# Minibinder mutants against a GIY-YIG domain-containing protein

Target, a GIY-YIG domain-containing protein: MNWVVYMLKCNDSSIYTGISNNLNRRLVTHVNGNGSKYVRARLPFKLIYTEERLSRSKAIKREIEIKKLDKKNKELLVKSYNKKRSHNEYF

Starting binder: NNQKEPKPSKEQIDLIKNIYSHLNSPDQSSFVLLIAKTLRKIKQGKPEKIAKLFNDEFTQALLKRIAAKLGEDVVERLKEELGKLLEEHMQ

Modelled complex:
Amino acid sequence: MNWVVYMLKCNDSSIYTGISNNLNRRLVTHVNGNGSKYVRARLPFKLIYTEERLSRSKAIKREIEIKKLDKKNKELLVKSYNKKRSHNEYF
Amino acid sequence: NNQKEPKPSKEQIDLIKNIYSHLNSPDQSSFVLLIAKTLRKIKQGKPEKIAKLFNDEFTQALLKRIAAKLGEDVVERLKEELGKLLEEHMQ
């Protein structure tokens, strides 16, 4: 069972970090304003980062680590994530 | 609620599912988010917000990856079908 740590860039340019074992359902919930109060107050948002973890406890640990990062370091994670997606075809 | 839900046809749902099945996991989540945002804006009757959503840099990057995988005709068909759904909802 895979858990996902994800980041959303909200309308006020803040970054929300969350975890889910069903990211697609969670994203729909956020879009419809039924997610967290933080995101609901800052619609719309963009999905800017995902990272899979093998367990809930590992996802929670990673979420805590990411939440301790300042905005600059979160944006470095996003930059690395985007670079991997643009080079995804070399297999 | 004060607005009825848009109801995609079977053919529209099948197109969306076919695109989804050909994407890797991060792009699957991005695609779900794009569809959810579009449906919400159709429900709200905000066609200018849909145009803005589809001109967004993140959306354009996703559509380019879909086109690279499935062809530009598939991306154009997606836009056409979502446009039909918008027209039906606003009548």

All structures and outcomes here are computed predictions, and none has been measured in an experiment.

## 1. D27E

Binder D27, in helix 2, forms a salt bridge with target R85. In the prediction, D27E appears to impair binding, so the starting design remains the incumbent. The mutant has no reliable placement on the target. Since glutamate keeps the charge, its extra length may be what suits the bridge poorly.

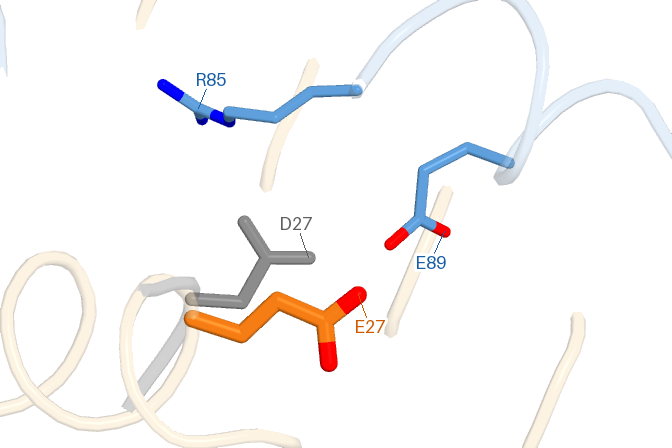
D27E beside target R85 and E89, with the old side chain gray, the new one orange and target residues blue. In every panel, a dashed line is a polar contact in that particular model; a bond that most other predictions lack is treated as absent in the text.

## 2. L33I

Binder L33, in helix 2, rests against the target's hydrophobic L27, F45 and L47. In the model, L33I renders the binder less sticky and is set aside. No dependable complex emerges. Isoleucine branches closer to the backbone, which may alter the fit in this sequence context.

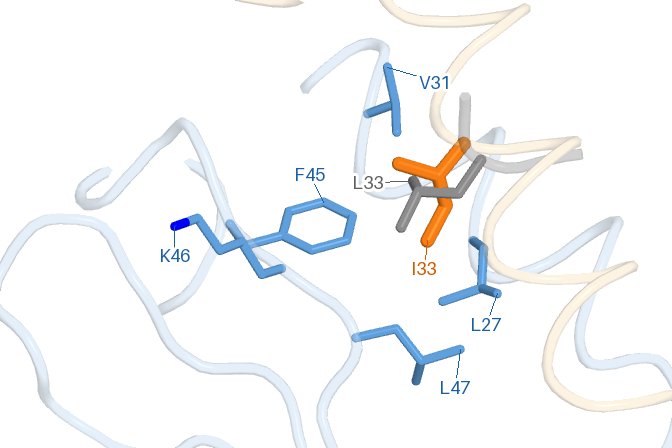
L33I among target L27, V31, F45 and L47.

## 3. P26R

Binder P26, early in helix 2, only grazes target T50, Y81 and R85. Once P26R is introduced, predicted binding becomes weaker, and the incumbent stands. The bound arrangement is too uncertain for contacts to explain the loss.

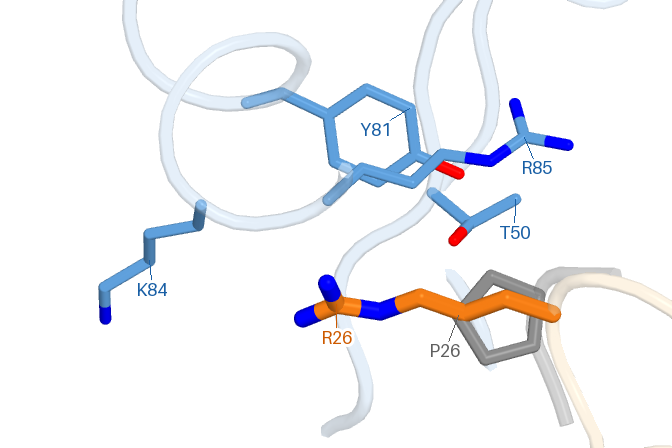
P26R near target T50, Y81, K84 and R85.

## 4. Q28S/K37L/D56N

In binder helix 2, Q28 brushes target N24, while K37 lies against target V31 and hydrogen-bonds to the F45 backbone. The binder's loop residue D56 makes a salt bridge with target K46. Next to the incumbent, this mutant is predicted to bind far worse and is dropped. Its position on the target is unresolved. Leucine cannot make the side-chain hydrogen bond and asparagine lacks the charge, so either could contribute, but no mutation is isolated.

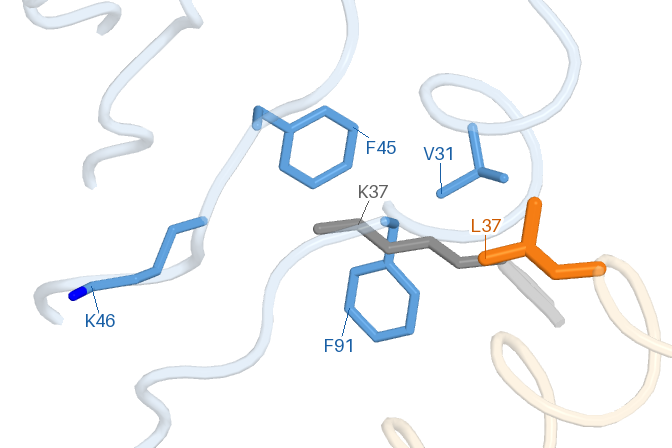
K37L with target V31, F45, K46 and F91.

## 5. D27N/S29L/R65K

Binder D27 pairs with target R85, and binder S29 touches target L23 and hydrogen-bonds to N24. Binder R65, in helix 4, holds a like charge near target R85. Together the mutations appear to impair modelled binding severely, and none is kept. The model settles on no clear complex. Removing both the acid and the hydroxyl plausibly costs helix 2 its polar anchoring at this end.

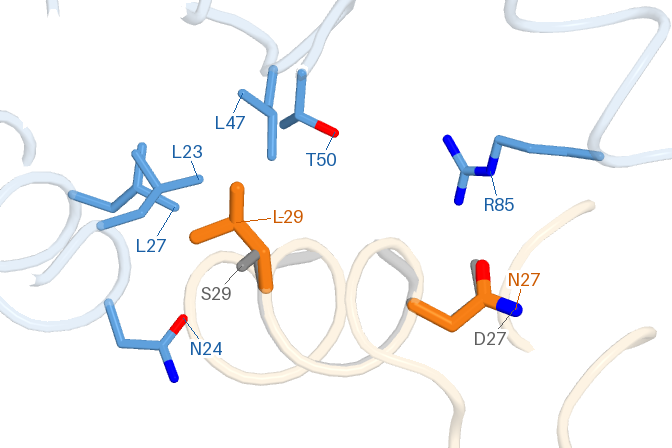
S29L and D27N, laid onto the incumbent's pose, near target L23, N24 and R85.

## 6. D27S/S29M/K37R

Binder D27, S29 and K37 supply polar links from helix 2 to target R85, N24 and the F45 backbone, respectively. As computed, D27S/S29M/K37R renders the binder far less sticky, leaving the incumbent in place. There is no trustworthy pose to inspect. Lost charge at 27 and lost hydrogen bonding at 29 are again suspects, though their effects cannot be separated from that of K37R.

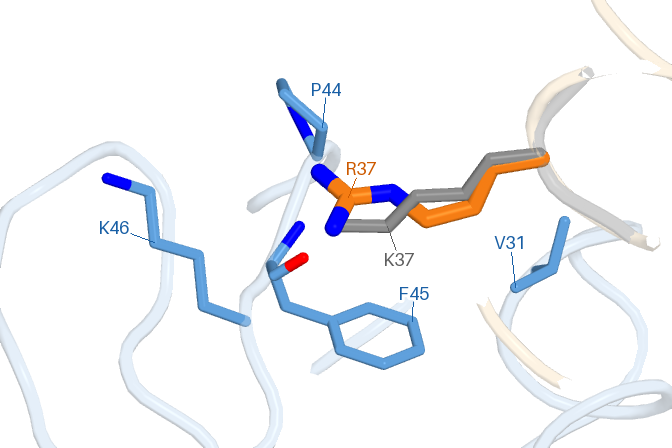
K37R, laid onto the incumbent's pose, with target V31, P44, F45 and K46.

## 7. R40F

Binder R40, in helix 2, leans on target V31 and N32 and hydrogen-bonds to the V31 backbone. With R40F introduced, the binder is predicted to be neither tighter nor weaker, and arginine stays. F40 retains only the contact with V31. Nonpolar packing may offset the missing hydrogen bond, or that bond may contribute little.

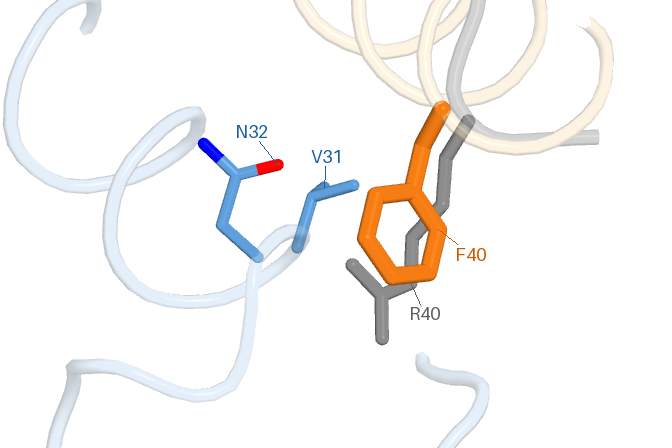
R40F beside target V31 and N32.

## 8. R65G

Binder R65 places its positive charge close to target R85. Compared with the incumbent, R65G is expected to bind about equally well and is not adopted. G65 makes no lasting contact with the target. Any repulsion from the arginine is perhaps minor, or its relief is offset by glycine's poor helix propensity.

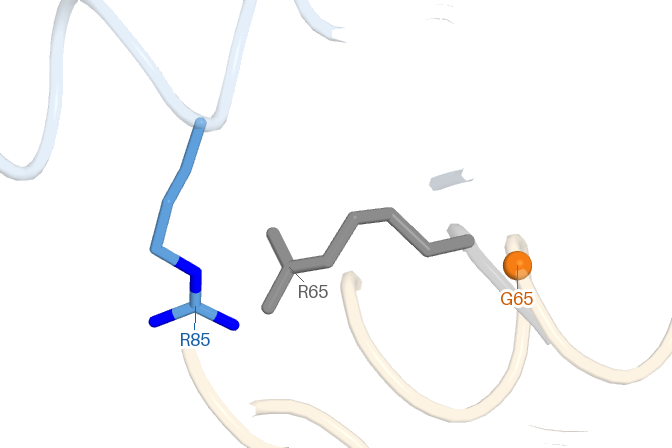
R65G with target R85.

## 9. P26R/L33I/F58D

Binder P26 skims target T50, Y81 and R85, and binder L33 sits on target L27, F45 and L47. Binder F58, in helix 4, lies against target K46 and I48. P26R/L33I/F58D appears to improve predicted binding and becomes the incumbent.

R26 hydrogen-bonds to the target's Y81 backbone and presses against Y81 and R85, despite sharing the latter's charge. I33 keeps target L27 and L47, D58 forms a salt bridge with target K46, and binder A36 gains contact with target V28. Because P26R and L33I each fare worse alone, the new charge pair may be what lets them fit. F58D is not tested alone, however, so the credit belongs to the combination.

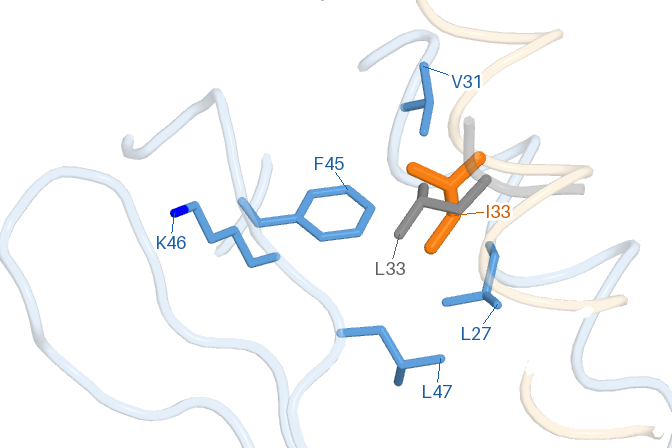
L33I, one of this mutant's mutations, with target L27, V31, F45 and L47.

## 10. D56W

In the incumbent, the binder's loop residue D56 makes only glancing contact with target K46. In the model, D56W renders the binder much less sticky, so aspartate is retained. W56 finds no consistent partner on the target. The contacts do not explain so large a loss; the loop may need a small residue, or negative charge near K46.

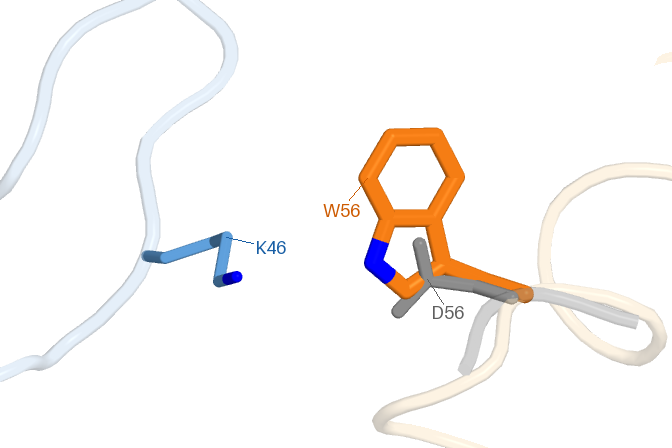
D56W near target K46.

## 11. S30K

Binder S30, in helix 2, has no persistent contact with the target. Once S30K is introduced, the design becomes a weaker binder by prediction, and the mutation is discarded. K30 brings positive charge near target R85, and binder D27 loses its salt bridge to that residue. Repulsion and the broken bridge probably outweigh the packing that binder I33 gains with target F45.

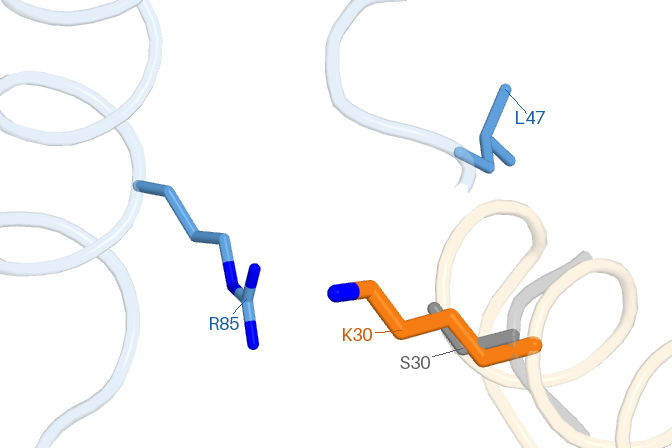
S30K with target L47 and R85.

## 12. Q28M/S29D/R40M

Binder Q28 lightly touches target N24, to which binder S29 hydrogen-bonds. Binder R40 now rests on target N32 and bonds to its backbone. Next to the incumbent, this mutant is computed to bind far worse and is rejected.

The binder docks differently. M28 meets target Y81, and M40 grazes target L76. D29 forms a salt bridge with target R62, bonds to Y81 and touches L77, but sits near the like-charged E65. The shift suggests that these mutations together disfavor the original interface, and that the new contacts are a poor substitute.

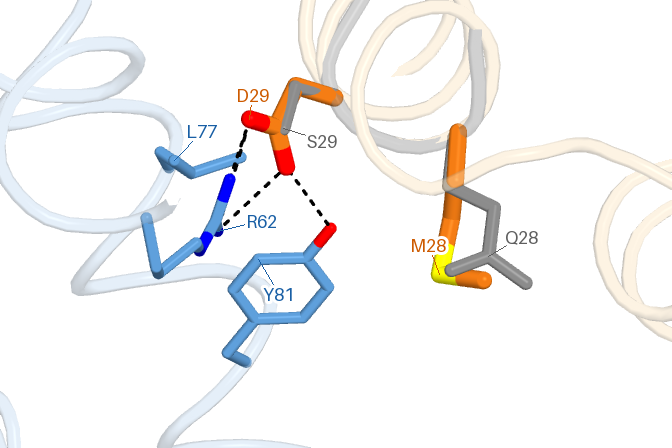
S29D and Q28M with target R62, L77 and Y81, the old binder laid onto the mutant's pose.

## 13. R26Q/I33N/R65D

Binder R26 engages target Y81 and R85, binder I33 covers target L27 and L47, and binder R65 lies near target R85. R26Q/I33N/R65D appears to impair predicted binding greatly, and the incumbent holds. The mutant cannot be placed with confidence. A polar asparagine facing a hydrophobic patch is a plausible cause, although the other mutations may share the blame.

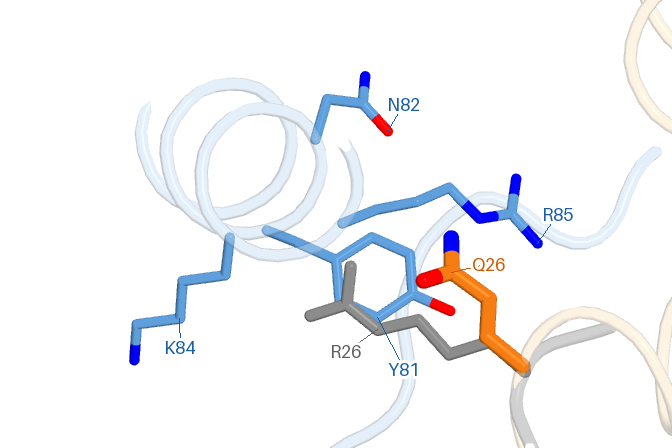
R26Q, laid onto the incumbent's pose, near target Y81, N82, K84 and R85.

## 14. R26S

Binder R26 bonds to the backbone of target Y81 and lies along Y81 and R85. As modelled, R26S renders the binder less sticky and is not carried forward. S26 hydrogen-bonds to target R85 but gives up the Y81 contacts. In this background, arginine's reach and packing seem to be worth the cost of a nearby like charge.

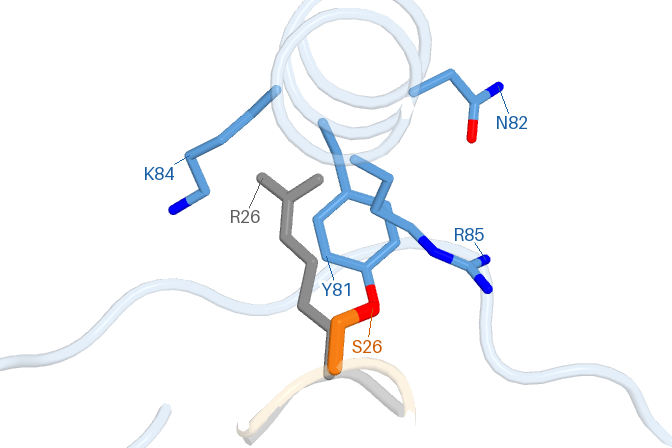
R26S beside target Y81, N82, K84 and R85.

## 15. S30E

Binder S30 still lacks a steady partner on the target. Once S30E is introduced, predicted binding becomes far tighter, and this mutant takes over as the incumbent. E30 forms a salt bridge with target R85, and binder I33 picks up target F45. S30K gains the same F45 contact yet fares worse, so the sign of the charge is the likely deciding factor.

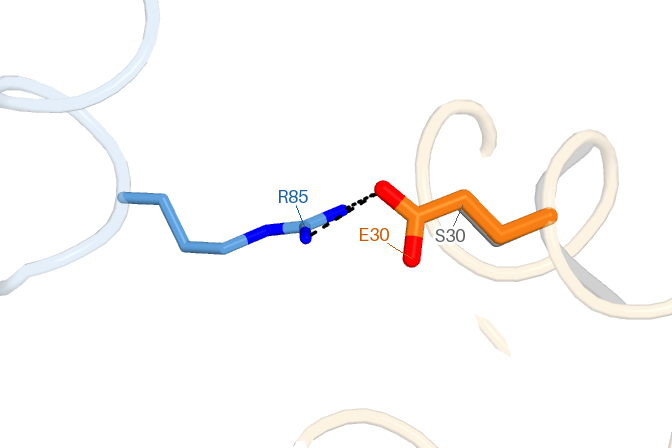
S30E with target R85.

## 16. K41Y

Binder K41, late in helix 2, makes no sustained contact with the target. Next to the incumbent, the K41Y mutant is predicted to bind better and replaces it. Y41 just brushes target P44, while binder D58 adds packing against target K46. An aromatic ring may suit the neighboring proline, but such light contact only partly explains the gain.

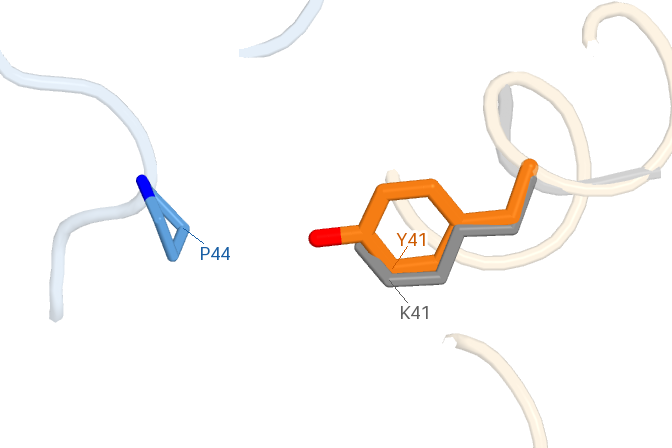
K41Y beside target P44.

## The final design and what the target favors

The best design overall is mutant 16, which carries P26R/S30E/L33I/K41Y/F58D. It is predicted to bind far better than the start, with a confidently modelled interface.

Final binder: NNQKEPKPSKEQIDLIKNIYSHLNSRDQSEFVILIAKTLRYIKQGKPEKIAKLFNDEDTQALLKRIAAKLGEDVVERLKEELGKLLEEHMQ

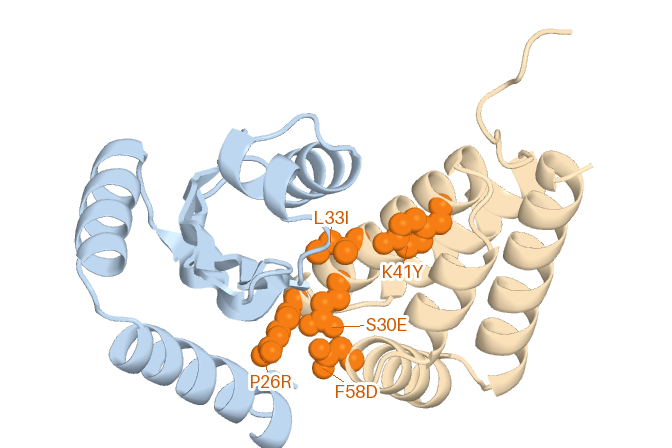
The whole final complex, with the target pale blue, the binder pale orange and side chains that differ from the start as orange spheres.

The predictions favor an interface carried mainly by binder helix 2, with a nonpolar center. There, V32 meets target N24, I33 meets target L27 and F45, and the small A36 fits against target V28 and V31. Hydrogen bonds flank this center, from binder Y20 and S29 to target N24 and from binder K37 to the target's F45 backbone.

Around it, the models favor acids facing the target's basic residues: binder D27 and E30 at R85, and binder D56 and D58 at K46. A long arginine at binder position 26 reaches target Y81 and N82, though it and I33 come out ahead only in designs that also carry D58. Tyrosine is preferred to lysine at 41, while positions 40 and 65 tolerate the single substitutions tried.

The predictions argue against positive charge at binder position 30, a longer acid at 27, tryptophan at 56 and shortening R26 to serine. With less certainty, since these mutations come only in groups, they also discourage a polar residue at 33 and replacing S29 or K37.